Mutating a nanobody against peroxiredoxin-5

The target is peroxiredoxin-5 from Protostomia.

Target sequence: MGSKGPLDIHKEGDKIPSIDLFEDSPANKVNIADLCAGKKVILFAVPGAFTPGCSKTHLPGYVDKAGDLKSAGVAEVVCVSVNDPFVMSAWGKQHNAGGKVRMLADPAAVFTKQLELGADLPPLGGLRSKRYSMVLEDGVIKTLNVEPDGTGLSCSLADKIKV

Starting nanobody: EVQLVESGGGLVQPGGSLRLSCAASGRTDNTLRMGWYRQAPGKGRELVAGIDVDLGVTGYADSVKGRFTISRDNAKNTLYLQMNSLRPEDTAVYYCAFILDDDDDDGWGVKTYWGQGTLVTVSS

This is the structural model for those sequences.
Amino acid sequence: MGSKGPLDIHKEGDKIPSIDLFEDSPANKVNIADLCAGKKVILFAVPGAFTPGCSKTHLPGYVDKAGDLKSAGVAEVVCVSVNDPFVMSAWGKQHNAGGKVRMLADPAAVFTKQLELGADLPPLGGLRSKRYSMVLEDGVIKTLNVEPDGTGLSCSLADKIKV
Amino acid sequence: EVQLVESGGGLVQPGGSLRLSCAASGRTDNTLRMGWYRQAPGKGRELVAGIDVDLGVTGYADSVKGRFTISRDNAKNTLYLQMNSLRPEDTAVYYCAFILDDDDDDGWGVKTYWGQGTLVTVSS
Repeated sequence: MGSKGPLDIHKEGDKIPSIDLFEDSPANKVNIADLCAGKKVILFAVPGAFTPGCSKTHLPGYVDKAGDLKSAGVAEVVCVSVNDPFVMSAWGKQHNAGGKVRMLADPAAVFTKQLELGADLPPLGGLRSKRYSMVLEDGVIKTLNVEPDGTGLSCSLADKIKV
Repeated sequence: EVQLVESGGGLVQPGGSLRLSCAASGRTDNTLRMGWYRQAPGKGRELVAGIDVDLGVTGYADSVKGRFTISRDNAKNTLYLQMNSLRPEDTAVYYCAFILDDDDDDGWGVKTYWGQGTLVTVSS
């Protein structure tokens, strides 16, 4: 009936939903709630793999900072995008993300829709993710930074994350 | 080397309108995005509107959606912000920014250019 439920994009304090994402191939499921259980995790999301803003600063920023974040107690740094896992894997390899940032695909946008953090981007094929970052502790969203215009390169970038 | 000069700020009554301009010189065709930010006294700088050049989309912060309109004139190399139905909460220094692809860093990286800002005061 309504276009939005009672839960808005301001999800601080909520648990991350138990949704399967995909790493490297459709056969390799990674449940995001399981990944986050008992851990401090940084998750950032991008409008699309290989797109210029994502490739020129957002992903490289987190790849460069991953070592420092892990030394500060972050167990995982994950990138989520509404793409298939083959695309996410290839994109991660281009940026040398191995061992630093896990490249997780949300190909049907199930995770993105559940969080209500979608962006309609017709030139990219339809529904994609807004650009955002979050800090998770034991699957609880402690900090959520959503780009105010949906795709900006500001509050979600690696140099802005606080752990 | 890009230089950005904002203009159009001033004192306006609540409910009034202003149009900000950001004239760019030296701009290159590798601009990834351009946007308007604002900083109220004692607060951080926040993005309020943006044009993502490569994605072909325009976006707005919820606080200004429906009241502000971002646009550009490529021939004049100028970015605009039309601000309608202004509120006291919109009082801030407004900055334009261009984010360019910076290939000098091994093909990765961006360079952000900022204007000096233009003050908008919304007060009775």

All structures and mutation effects described here come from computation, and none has been measured in the lab.

The first mutant is W108V/G109Q, in the nanobody's CDR3 loop (numbering is sequential along each chain). W108 rests against the target's Q94 and H95, while G109 makes a backbone-to-backbone hydrogen bond with target K56. Computed binding goes down. V108 lies against target P60 instead, and Q109 only grazes K56, without the hydrogen bond. Glycine may be what lets the loop approach this helix so closely, though the two mutations cannot be judged separately. The starting design remains the current lead.

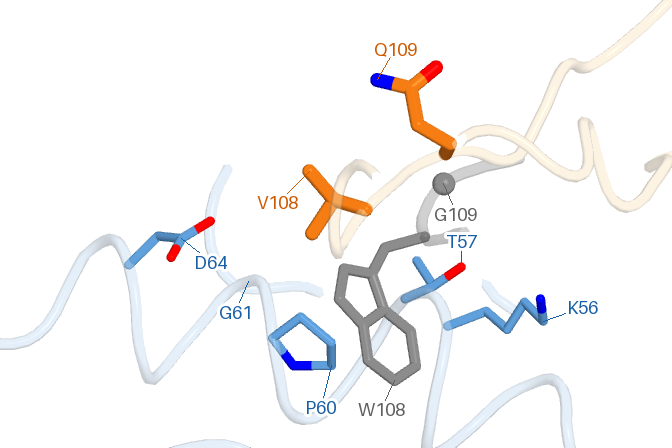
W108V/G109Q near target K56, T57 and P60, with the old binder laid onto the new pose, old side chains in gray, new ones in orange and target residues in blue. Dashes in these pictures mark polar contacts in a single prediction; the text counts only contacts that most of the models share.

V57W/G59Y puts two aromatic residues into CDR2, where V57 touches target L121 and G59 just brushes target D149. Predicted affinity is much lower, and the pair is dropped. The nanobody can no longer be placed reliably on the target, so there are no new contacts to interpret. One or both rings may be too large for the space.

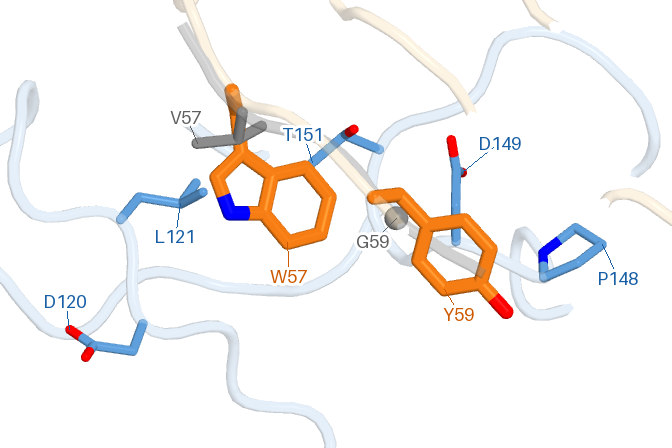
V57W/G59Y with target L121, P148, D149 and T151.

R33N/G59R removes an arginine from CDR1 and adds one to CDR2. R33 forms a salt bridge with target D149 and lies along G152 and L153 in the same target loop, while G59 hardly reaches D149. This mutant is predicted to be strongly deleterious and is set aside. Its binding orientation is uncertain. A neutral asparagine cannot form the salt bridge, and an arginine at 59 apparently does not make up for it and may add crowding of its own.

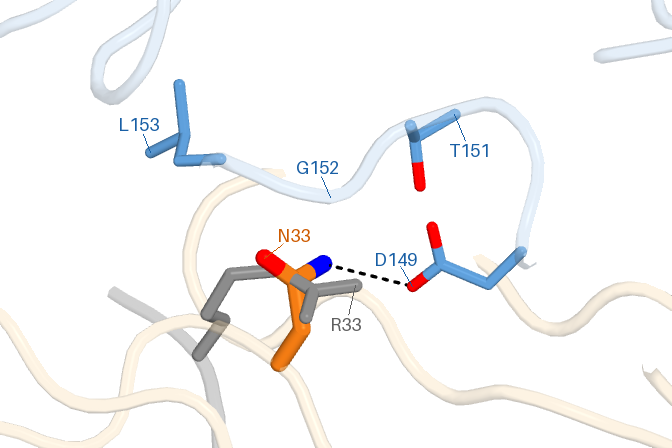
R33N beside target D149, T151, G152 and L153.

L55I changes the shape of a CDR2 side chain that touches target T51, L124 and T151. Computed binding goes up, and this mutant becomes the current lead. I55 keeps only the contact with L124, but the nanobody's V57 now also reaches target P123. Isoleucine is about as hydrophobic as leucine but branches closer to the backbone, which may seat CDR2 better against the nonpolar patch of L121, P123 and L124.

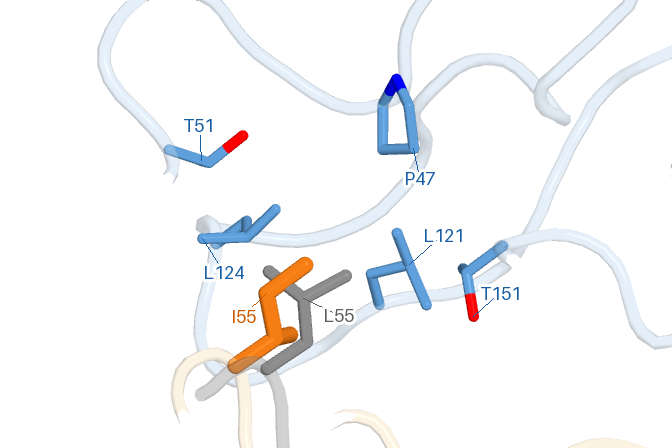
L55I among target P47, T51, L121, L124 and T151.

With L55I in place, G50S adds a small polar side chain to a CDR2 residue whose backbone hydrogen-bonds to target D149. The mutation is expected to hurt and is not kept. S50 still hydrogen-bonds to D149, but elsewhere the nanobody's L32 leaves target K56 and its I99 leaves target L153, while framework residues Y37 and R45 pick up target M1. Making room for the serine may tilt the whole nanobody.

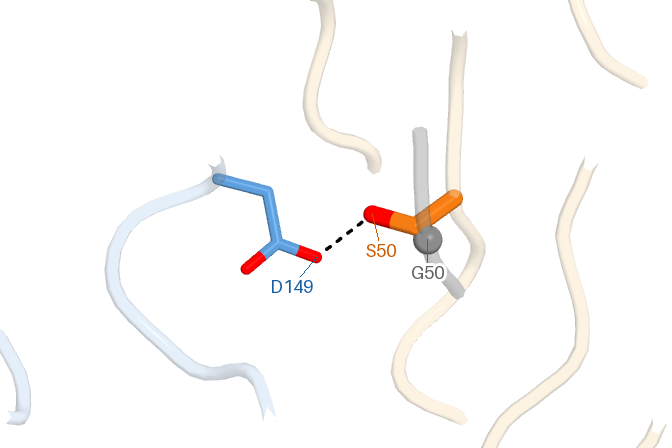
G50S next to target D149.

R33W swaps the CDR1 arginine for a large aromatic residue. In the current lead, R33 hydrogen-bonds to target T151 as well as pairing with D149 and touching G152 and L153. Predicted affinity falls sharply, so the arginine stays. No dependable bound structure emerges. Tryptophan offers plenty of surface but no positive charge, and its rigid ring probably cannot follow this target loop as arginine does.

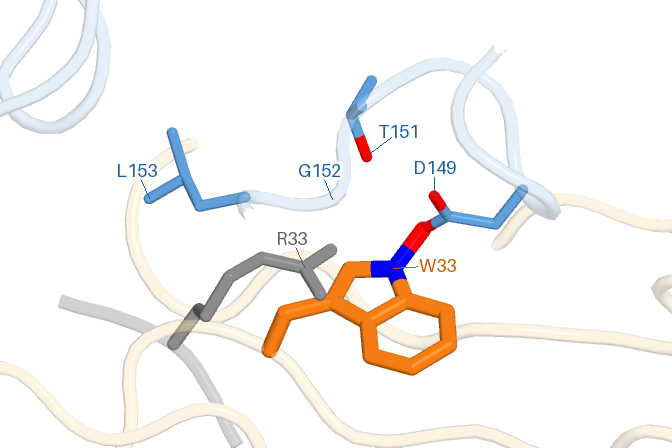
R33W with target D149, T151, G152 and L153.

G109E places an acid at the CDR3 glycine that bonds to the backbone of target K56. It is expected to reduce affinity greatly and is discarded. E109 has only a glancing contact with K56, and the hydrogen bond from nanobody G50 to target D149 disappears too. A glutamate near a lysine looks attractive on paper, but the interaction here is between backbones, and a side chain probably disturbs the loop shape or close approach that it requires.

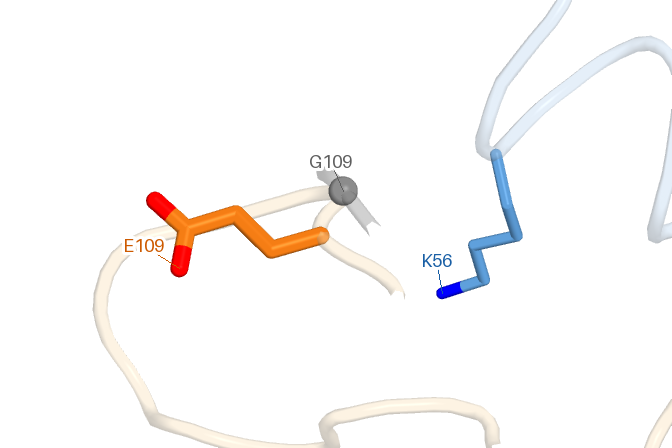
G109E beside target K56.

R33K/G59L keeps a positive charge where R33 engages target D149, T151, G152 and L153, and adds a leucine where G59 skims D149. Computed binding drops steeply, leaving the current lead unchanged. The modelled complex is too uncertain to show contacts. Lysine may be unable to reproduce the hydrogen bonds of arginine's flat guanidinium group, or leucine may crowd the acidic target loop, and either could account for the loss.

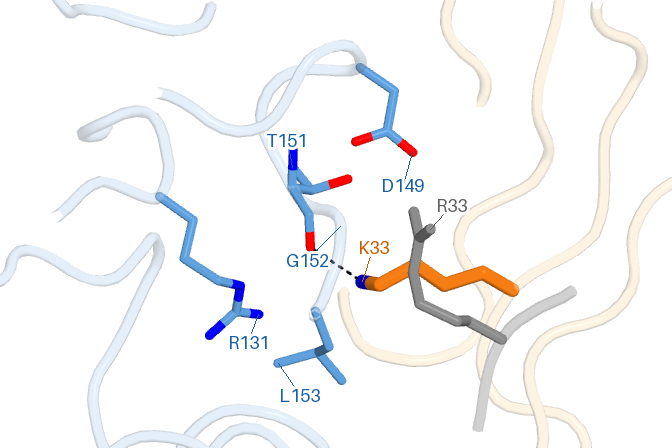
R33K near target R131, D149, T151, G152 and L153.

D101G/G109D moves a negative charge along CDR3. D101 lies against target K56 and forms a salt bridge with it, while G109 holds that lysine's backbone. The pair is predicted to be highly deleterious and is not carried forward. G101 makes no consistent contact, and D109 ends up near another acid, target D159. The nanobody also loses the contacts from G50 to target D149 and from I99 to target L153. Giving up both holds on K56 is the likely cost, perhaps compounded by charge repulsion.

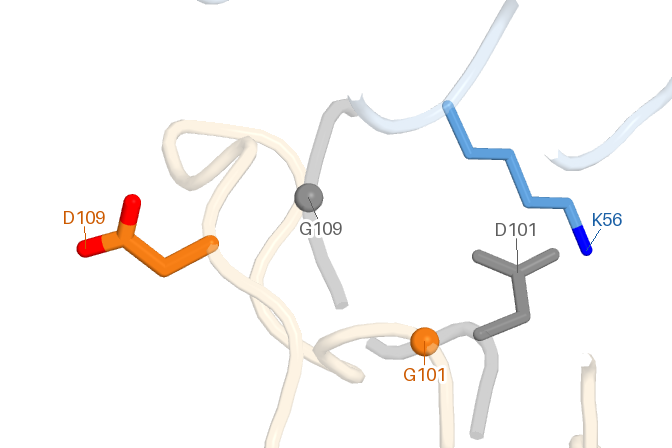
D101G/G109D around target K56.

R33N/D54I shortens the arginine that grips the target loop from D149 to L153, and puts a hydrophobic residue in place of CDR2's D54, which touches target P52. Predicted affinity is lower, and neither mutation is kept. N33 reaches only L153, I54 stays on P52, and nanobody G50 loses its bond to D149. Losing hold of D149 is a plausible cause. Unlike R33N/G59R, this mutant still has a defined pose, so the effect of the asparagine seems to depend on the residues that accompany it.

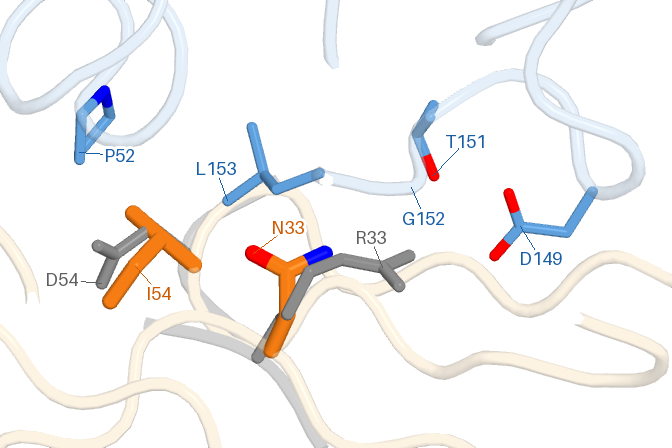
R33N/D54I with target P52, D149, T151, G152 and L153.

D101Y/V110W brings two aromatic residues into CDR3, replacing the aspartate that pairs with target K56 and the valine that sits against K56 and T57. The change is expected to hurt badly, and the current lead stands. No trustworthy placement on the target is found. Tyrosine cannot supply the salt bridge and tryptophan needs far more room than valine, so both may contribute.

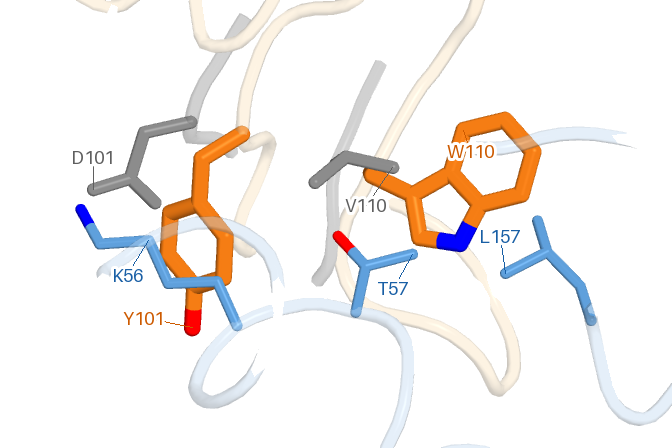
D101Y/V110W near target K56, T57 and L157.

V57I/W108Y slightly enlarges the CDR2 valine that touches target L121 and P123, and gives CDR3 a smaller aromatic ring where W108 now rests on target H95. Computed binding goes down, and the pair is left behind. I57 keeps both contacts and adds target T151, Y108 moves to target P60, and nanobody G50 loses its hydrogen bond to target D149. That lost bond may outweigh the extra contact, though either mutation could be responsible.

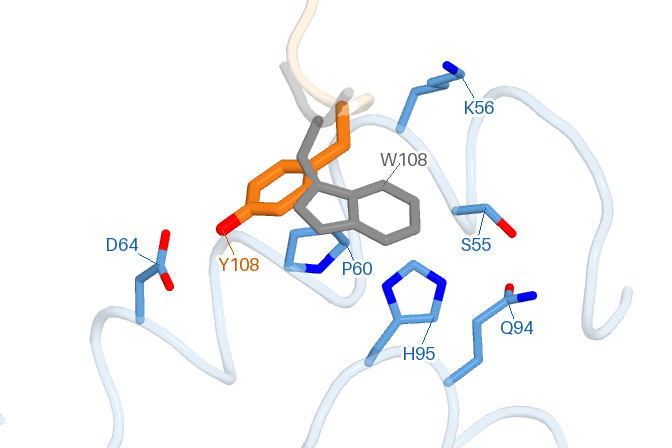
W108Y with target K56, P60, Q94 and H95.

V110W alone leaves D101 intact and changes only the valine that touches target K56 and T57. Computed binding is far below that of the current lead, so the valine is retained. W110 keeps T57 and reaches target L157, but loses K56. The tryptophan is therefore enough to cause a large predicted loss by itself, possibly because its bulk fits poorly between CDR3 and the target.

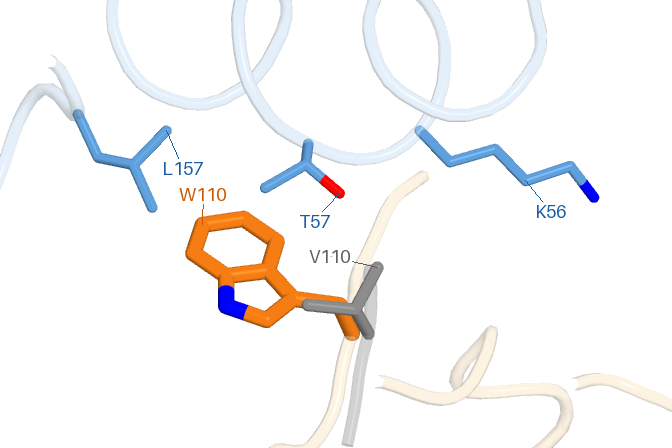
V110W beside target K56, T57 and L157.

D54S/W108I removes a CDR2 charge next to target P52 and replaces the CDR3 tryptophan on target H95 with a branched aliphatic residue. Predicted affinity is higher, and both mutations join L55I in the current lead. S54 stays on P52, I108 settles against target P60, and nanobody I55 gains a contact with target T51. A small neutral residue may suit P52 better than an acid, and isoleucine may fit P60 well, but neither mutation is tested alone. Touching P60 does not itself explain the gain, since V108 and Y108 also do so in mutants with lower predicted affinity.

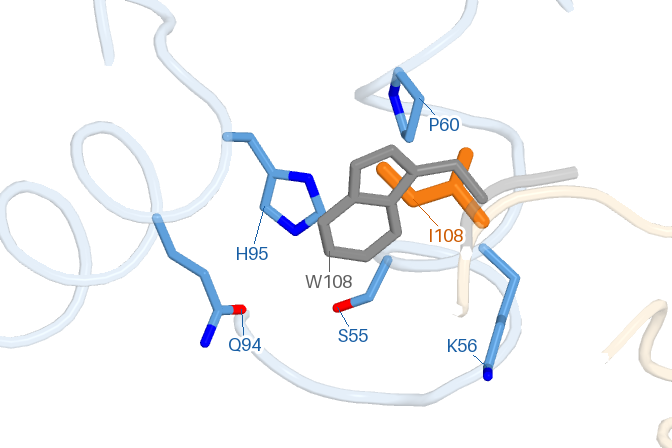
W108I among target S55, K56, P60, Q94 and H95.

D52Y/G56A enlarges two CDR2 residues that have little contact with the target: D52 grazes target T151, and G56 just reaches target P123. The pair is expected to reduce affinity greatly and is not adopted. The bound arrangement cannot be modelled with confidence, so contacts offer no explanation. The tyrosine may be too bulky, or the loop may need glycine's flexibility at 56.

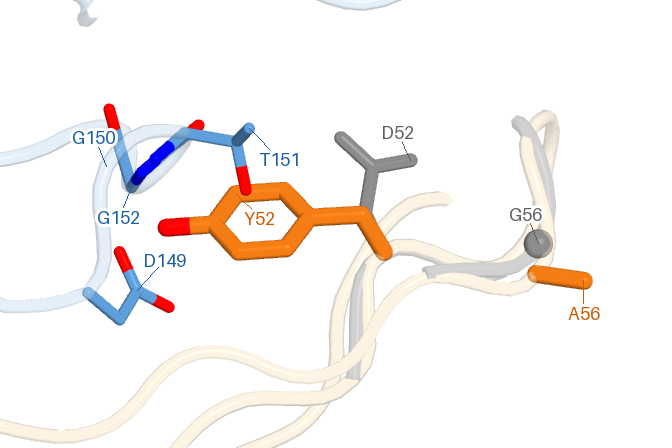
D52Y/G56A near target D149, G150, T151 and G152, with the mutant laid onto the earlier design's pose.

The best design overall is D54S/L55I/W108I. Its computed binding is far above that of the starting nanobody, and its interface is predicted with confidence.

Final nanobody: EVQLVESGGGLVQPGGSLRLSCAASGRTDNTLRMGWYRQAPGKGRELVAGIDVSIGVTGYADSVKGRFTISRDNAKNTLYLQMNSLRPEDTAVYYCAFILDDDDDDGIGVKTYWGQGTLVTVSS

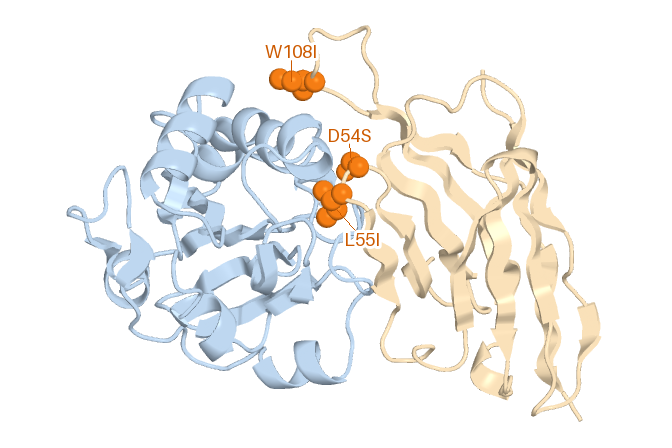
The whole final complex, with the target in pale blue, the nanobody in pale orange and the side chains of D54S/L55I/W108I as orange spheres.

The predictions favor a binder that holds two charged target residues, D149 and K56. At the first, they favor arginine at nanobody position 33 for the salt bridge and glycine at 50 for a backbone hydrogen bond, with the nanobody's hydrophobic L47 and I99 lying against the same target loop. At the second, they favor aspartate at 101 for the salt bridge, glycine at 109 for the backbone bond, and a compact valine at 110 beside target T57.

Around those anchors, the preference is for modest side chains that fit nonpolar target surfaces: isoleucine at 55 on T51 and L124, valine at 57 on L121 and P123, and the combination of serine at 54 on P52 with isoleucine at 108 on P60. The predictions argue against replacing the nanobody's R33, adding side chains at G50 or G109, or putting tryptophan at 110. Removing D101 and adding bulk at 52, 56, 57 or 59 also look best avoided, although those changes are only tested in pairs.